# Mutating a nanobody against NUDT15

The starting design was a nanobody set against an acidic, partly helical face of the nucleotide triphosphate diphosphatase NUDT15. The structures and all effects on binding described here are a prediction model's presumably reasonable guesses, not measurements.

Target: MADGSPKVLKKRPGVGVAVLVTNNLYPNCVILGKRKGNVGAGLYQLPGGHLEFGESWEDAAYREVLEETGLQIKNIKYFHAVNSVVKEQNYHYVTVFMKAEIDEQGISEPVNMEPEKCDGWKWVMWDEMPSENSLFWALKDLWKQRMNPFHT

Starting nanobody: QVQLVESGGGLVQAGDSLRLSCAASGLTDSIFFMGWFRQAPGREREFVASIFLSIDKTYGTDSVKGRFAISRDNAKNTMYLQMNSLKPEDTAVYYCAAVRKSPSGDYQLYWGQGTQVTVSS

Modelled complex:
Amino acid sequence: MADGSPKVLKKRPGVGVAVLVTNNLYPNCVILGKRKGNVGAGLYQLPGGHLEFGESWEDAAYREVLEETGLQIKNIKYFHAVNSVVKEQNYHYVTVFMKAEIDEQGISEPVNMEPEKCDGWKWVMWDEMPSENSLFWALKDLWKQRMNPFHT
Amino acid sequence: QVQLVESGGGLVQAGDSLRLSCAASGLTDSIFFMGWFRQAPGREREFVASIFLSIDKTYGTDSVKGRFAISRDNAKNTMYLQMNSLKPEDTAVYYCAAVRKSPSGDYQLYWGQGTQVTVSS
């Protein structure tokens, strides 16, 4: 049966993308921002968001980085995925991490395009990441698995 | 290769409307994104509005929300920016941008040459 019921109200995990944006001018750095709002406020995150219906992972990565930071990116590749469950926060997402480079033909520094959702974006060295407990849950899970985007 | 031809810029009075066009040619079946950026003197180029063709979804920044509307004509591979209630702060060079997704999956960014919009008080 290919037609899904419109009354399906069962909880299902969400699917999102998060992007490890790199720049040759800032070796070993990614872009981090501090979340605002109700979910994970005060925790550090990568640019990212929901995978929309019909969207490839690469298209979602490009769109979310552009929408949140104004940056254009290239060489977008799959890096890793995590399944994050935080029951006390009613949070369950599968997050697909994509790695990408800044496109030098675009703007050079991130802009806080959605200031109601984020405090701003900064280049942060991977070896100087904020403490594990200050990372948004998907990024925390990636970090705990020792997945370093700058080591093969 | 993708080529972008902008038109519709000019000098207008505050409160006026203006419609920009961006016509895309070359390899246009592989374009997944088209958008408008602007650059005022002494400022960084900034995002204005876009459409993601793969999901048919549009986006515009807060500063132009409710005043500017992006649309497209799929038959002509042309994107439009309808600018209403123009303000002197909208004065800038407006650039069309497009991103082509190559067969290898690479994203290729193309810029138009820009069109000047000047809004006098």

Numbering runs sequentially along each chain, without an antibody scheme. The binder's CDR1 and CDR3 gathered around target D59 and Y62, while CDR2 lay over target E52, E55, R63 and E67. Binder L109 and framework W111 reached the target loop around Q105.

## Round 1: I55L+Y107R

Binder I55 in CDR2 touched target E52 and E55. Y107 in CDR3 rested against target E58, Y62 and I76 and hydrogen-bonded to D59. The variant was a poorer predicted binder than the start. It had no reliable pose, so blaming the lost tyrosine is only an inference.

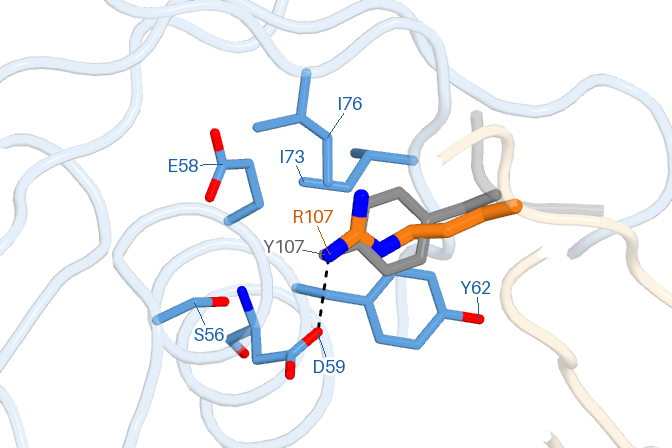
Y107R is shown near target E58, D59, Y62 and I76, with the old side chain gray, the new one orange and target residues blue. In every panel, a dashed line is a polar contact in that particular model; a bond that most other predictions lack is treated as absent in the text.

## Round 2: F32T+S54H

Binder F32 in CDR1 lay against target D59 and Y62, and S54 in CDR2 hydrogen-bonded to that aspartate. Predicted binding was about the same, and the start remained the working design. T32 made no lasting contact, while H54 touched target D59 and hydrogen-bonded to E55, so a gain may have offset a loss.

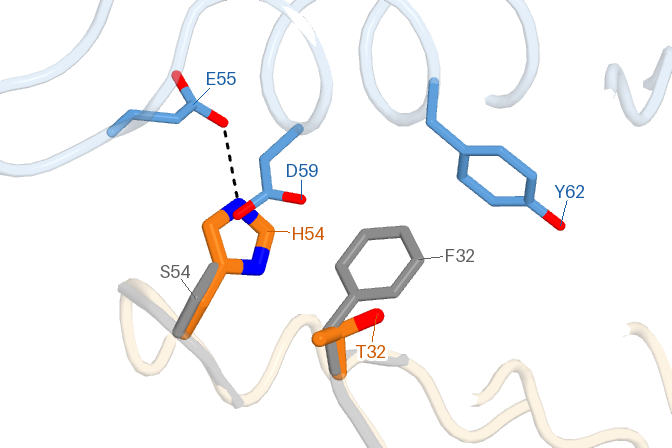
S54H and F32T are shown with target E55, D59 and Y62.

## Round 3: F52W+I55D

In CDR2, F52 leaned on target R63, and I55 on target E52 and E55. This pair proved inferior by the score and could not be placed with confidence. Aspartate may have been repelled by the glutamates, or tryptophan may have been too bulky.

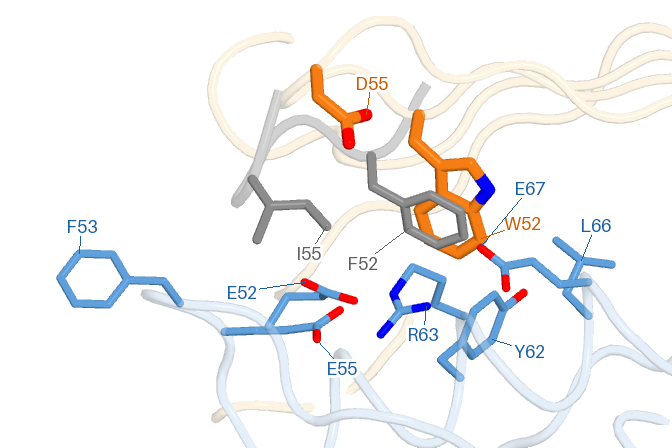
F52W and I55D are shown with target E52, E55 and R63.

## Round 4: F32L+Y107N

Both original binder rings, F32 and Y107, contacted target D59 and Y62. Replacing them gave a far poorer predicted binder. No dependable pose emerged, but the smaller side chains plausibly covered too little of the helix.

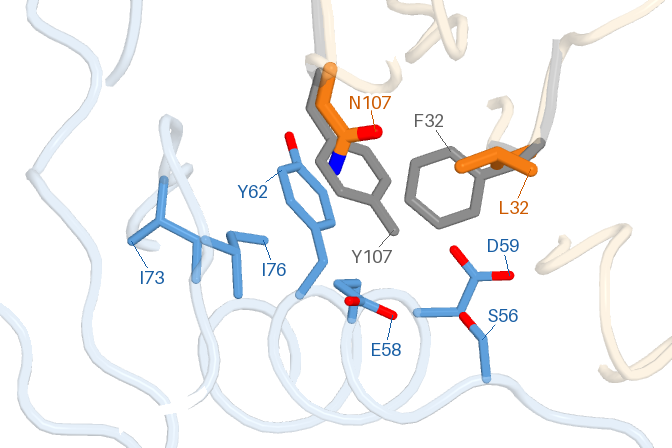
Y107N and F32L, laid onto the earlier design's pose, are shown with target D59, Y62 and I76.

## Round 5: K57R+Y59H

In CDR2, K57 formed a salt bridge with target E52, and Y59 touched target E67. The variant was far superior by the score and became the working design. R57 bridged both target glutamates and lay against R63 despite their like charges, while H59 kept the contact with target E67. Arginine's broad charged group probably suited this site, although neither mutation was tested alone.

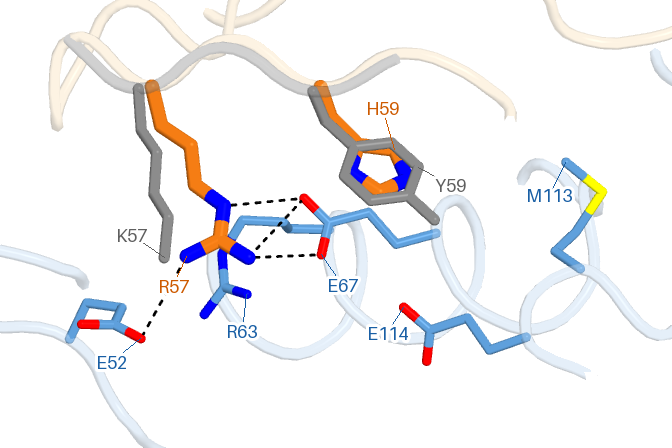
K57R and Y59H are shown with target E52, R63 and E67.

## Round 6: L53I+I55Y

Binder L53 in CDR2 had no stable partner, and I55 touched target E52 and E55. The result was a better predicted binder, and both mutations were kept. I53 stayed uninvolved, whereas Y55 spread over target G54, E55 and D59. It hydrogen-bonded to D59 as binder S54 stopped doing so. Tyrosine's reach and hydroxyl offer the likelier explanation, unproven in a paired change.

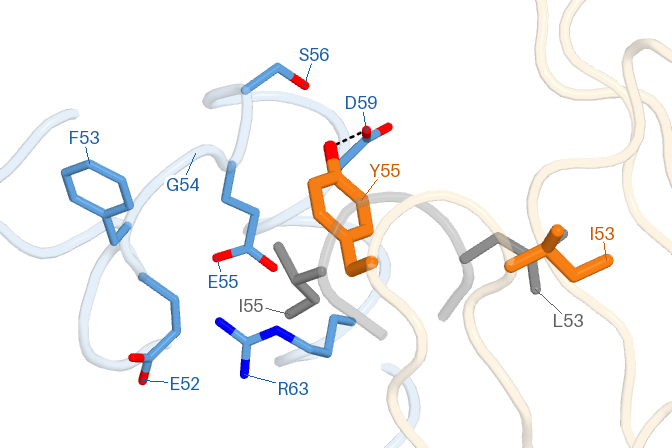
I55Y and L53I are shown with target G54, E55 and D59.

## Round 7: S50G+V99T

S50 in CDR2 only grazed target L66, and V99 in CDR3 brushed target Y62 and Q72. Superior by the score, this pair joined the working design. G50 made no steady contact, but T99 met target Y62 with a hydrogen bond, and binder F52 gained contact with target L66. Threonine may have helped by offering a hydroxyl at valine's size, and glycine by making room.

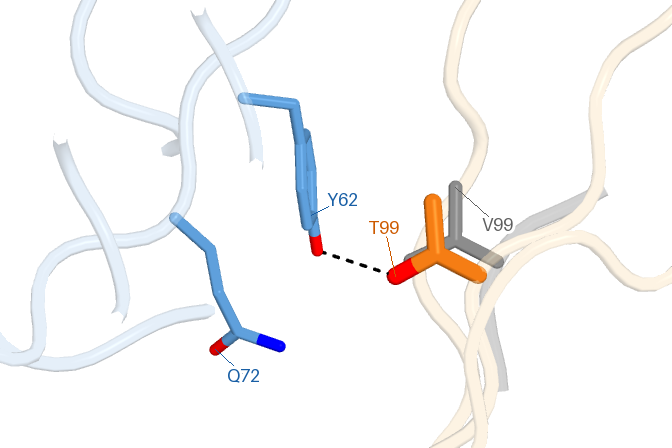
V99T is shown with target Y62 and Q72.

## Round 8: Y55R+L109H

Binder Y55 hydrogen-bonded to target D59 and the S56 backbone, while L109 in CDR3 nestled against target Q72, D103 and Q105. The variant was a much poorer predicted binder. R55 touched target E52 but approached the positive R63, and H109 hydrogen-bonded to target Y62 and D103. Binder W111 lost its bond to the target Q105 backbone. Repulsion and a disturbed loop contact may have outweighed the new bonds.

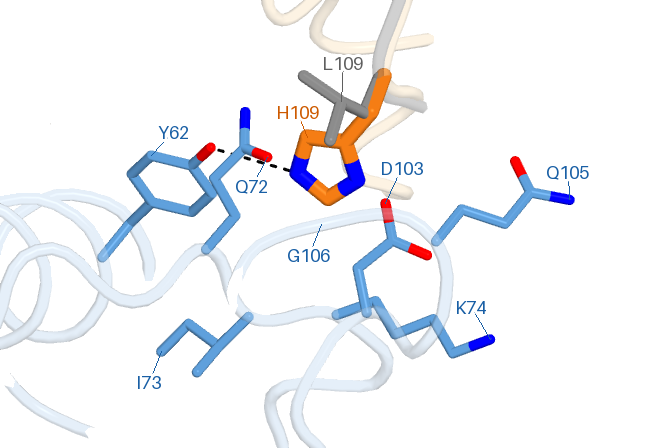
L109H is shown with target Y62, Q72, D103 and Q105.

## Round 9: F32R+Y107W

Binder F32 covered target D59 and Y62, and Y107 bonded to that aspartate's side chain and backbone. By the score, the variant was far inferior. R32 formed a salt bridge with target D59, and W107 lay against target E58, Y62, K74 and I76. However, binder positions 55 and 107 both lost their hydrogen bonds to D59, which the new contacts apparently could not replace.

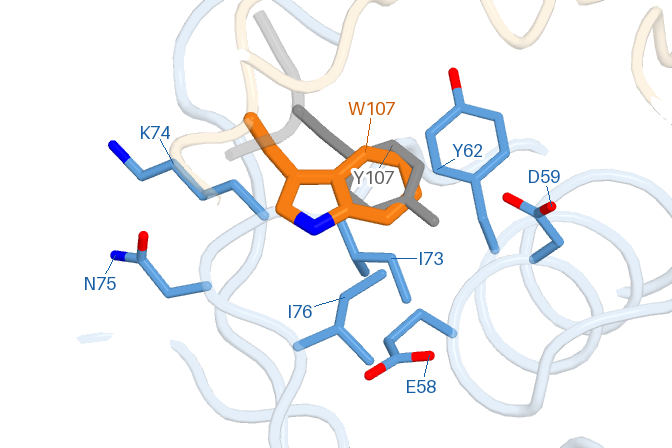
Y107W is shown with target E58, D59, Y62, K74 and I76.

## Round 10: H59Y+D106E

Binder H59 touched target E67, and D106 in CDR3 skimmed target N75. The variant was comparable by the score and was not kept. Y59 added a bond to the target E67 backbone, while E106 found no steady partner. Since restoring tyrosine changed little, arginine probably drove the gain in round 5.

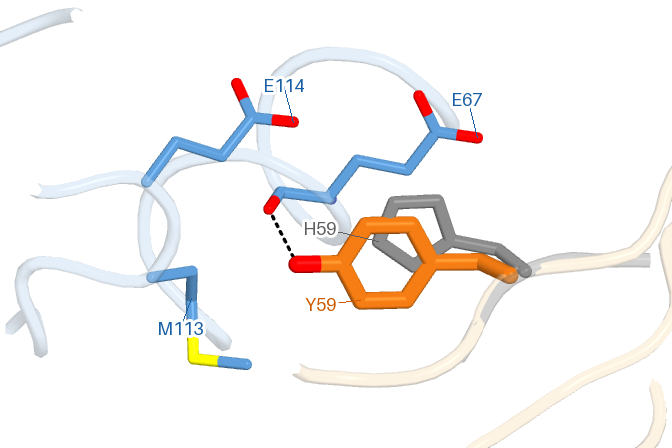
H59Y is shown with target E67, M113 and E114.

## Round 11: R57K+L109N

Binder R57 lay on target R63 and paired with E67, while L109 contacted target Q72, D103 and Q105. A far poorer predicted binder resulted. K57 lost the salt bridge, and although N109 hydrogen-bonded to target Y62, Q72 and D103, binder F33 and F52 came off target Y62. Added polar bonds seemingly did not repay these losses.

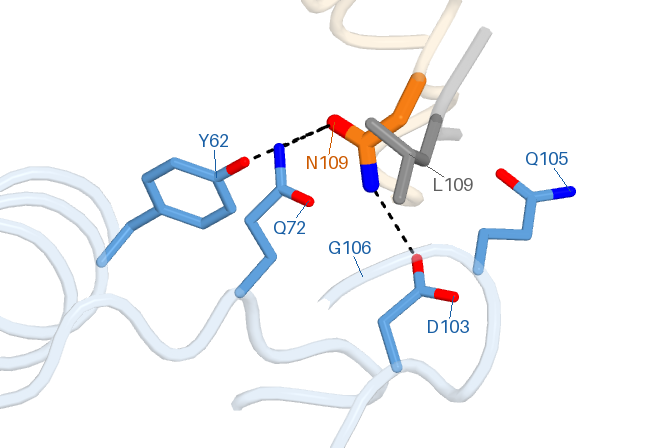
L109N is shown with target Y62, Q72 and D103.

## Round 12: F33L+Y55G

F33 in CDR1 touched target Y62 and L66, and binder Y55 engaged target E55, S56 and D59. Predicted binding hardly changed, and the working design stayed. L33 retained only target L66, G55 made no lasting contact, and binder R57 lost its salt bridge. The contacts do not explain this tolerance.

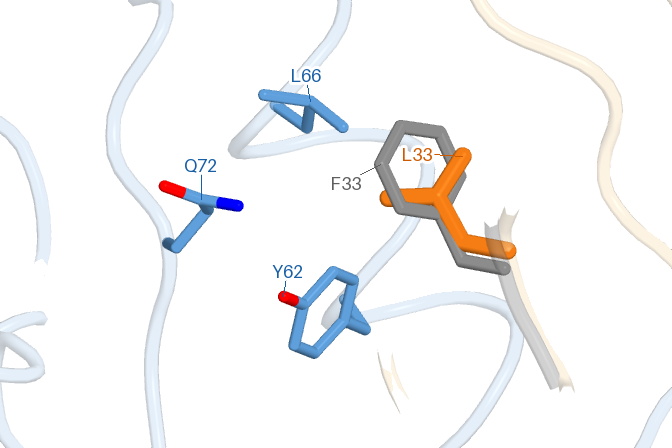
F33L is shown with target Y62, L66 and Q72.

## Round 13: R57K+Y107W

Binder R57 paired with target E67, and Y107 hydrogen-bonded to target D59. Together the mutations were inferior by the score. K57 preserved arginine's contacts here, whereas W107 rested on the target without bonding to D59. That points, tentatively, to the missing tyrosine hydroxyl.

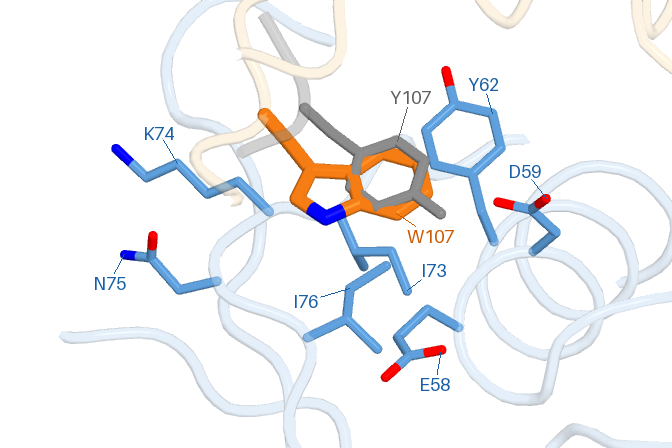
Y107W is shown among target E58, D59, Y62 and I76.

## Round 14: Y107F+L109D

Binder Y107 sat against target E58, Y62 and I76 while bonding to D59, and L109 adjoined target D103. This variant was a far poorer predicted binder, with no trustworthy pose. Phenylalanine lacks the hydroxyl, and aspartate could repel target D103, so either may have contributed.

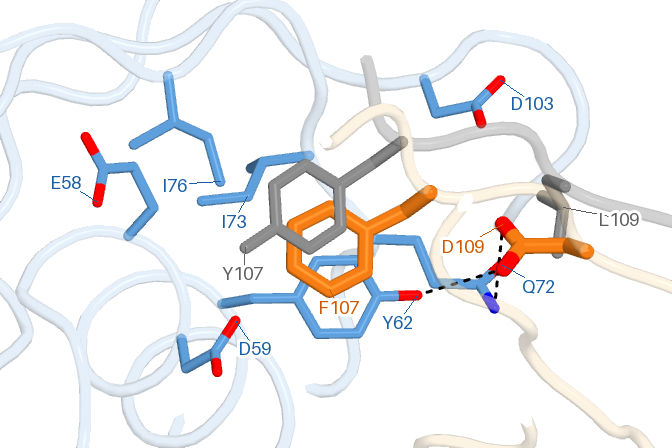
Y107F and L109D are shown with target D59, Y62, Q72 and D103.

## Round 15: Y55R+R57K

Binder Y55 bonded to target S56 and D59, and R57 to target E67. The pair was inferior to the working design by the score. R55 gained a salt bridge with target E55 but sat near R63, and K57 lost steady contact. Repulsion and the lost bonds probably cost more than the new bridge supplied.

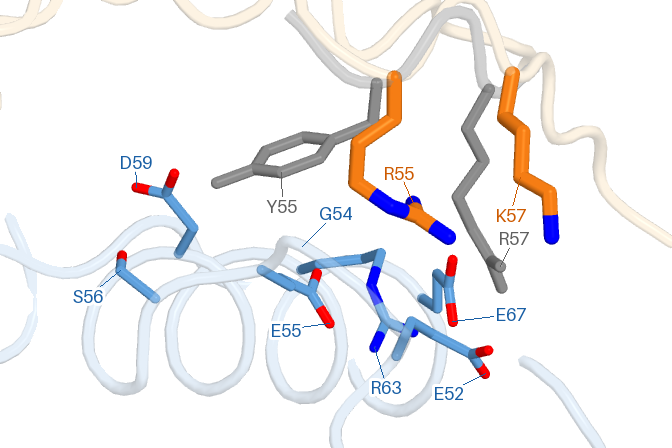
Y55R and R57K are shown with target E55, D59, R63 and E67.

## The final design and what the target favors

The best design carried S50G+L53I+I55Y+K57R+Y59H+V99T, from rounds 5, 6 and 7. It was a far better predicted binder than the start, with a confidently modelled interface.

Final nanobody: QVQLVESGGGLVQAGDSLRLSCAASGLTDSIFFMGWFRQAPGREREFVAGIFISYDRTHGTDSVKGRFAISRDNAKNTMYLQMNSLKPEDTAVYYCAATRKSPSGDYQLYWGQGTQVTVSS

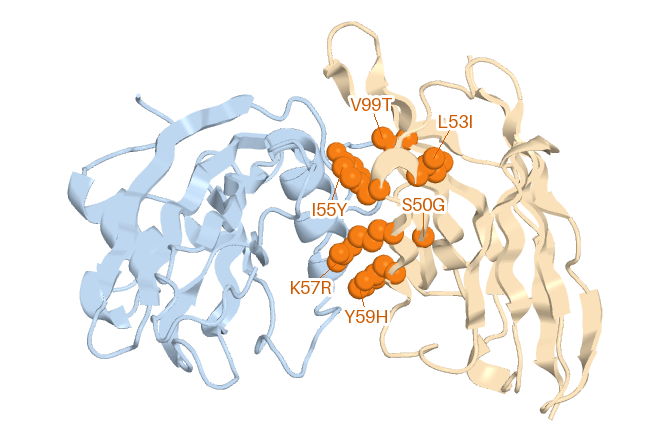
The whole final complex is shown with the target pale blue, the binder pale orange and side chains that differ from the start as orange spheres.

The predictions favored aromatic cover of the target helix, supplied by binder F32, F33, F52 and Y107, together with well-placed polar groups. These were tyrosine at 107 and the untested K101 for target D59, probably arginine at 57 for target E67, and perhaps threonine at 99 for target Y62. Leucine at 109 suited the neighboring target loops. Binder position 59 accepted histidine or tyrosine, and tyrosine at 55 accompanied a gain but was not indispensable.

The predictions argued against replacing binder Y107, putting polar residues at 109, returning to lysine at 57, or placing either charge at 55. Because mutations came in pairs, these preferences rest on recurring patterns. Even on this acidic surface, an extra salt bridge or hydrogen bond did not improve predicted binding when the established fit was lost along with it.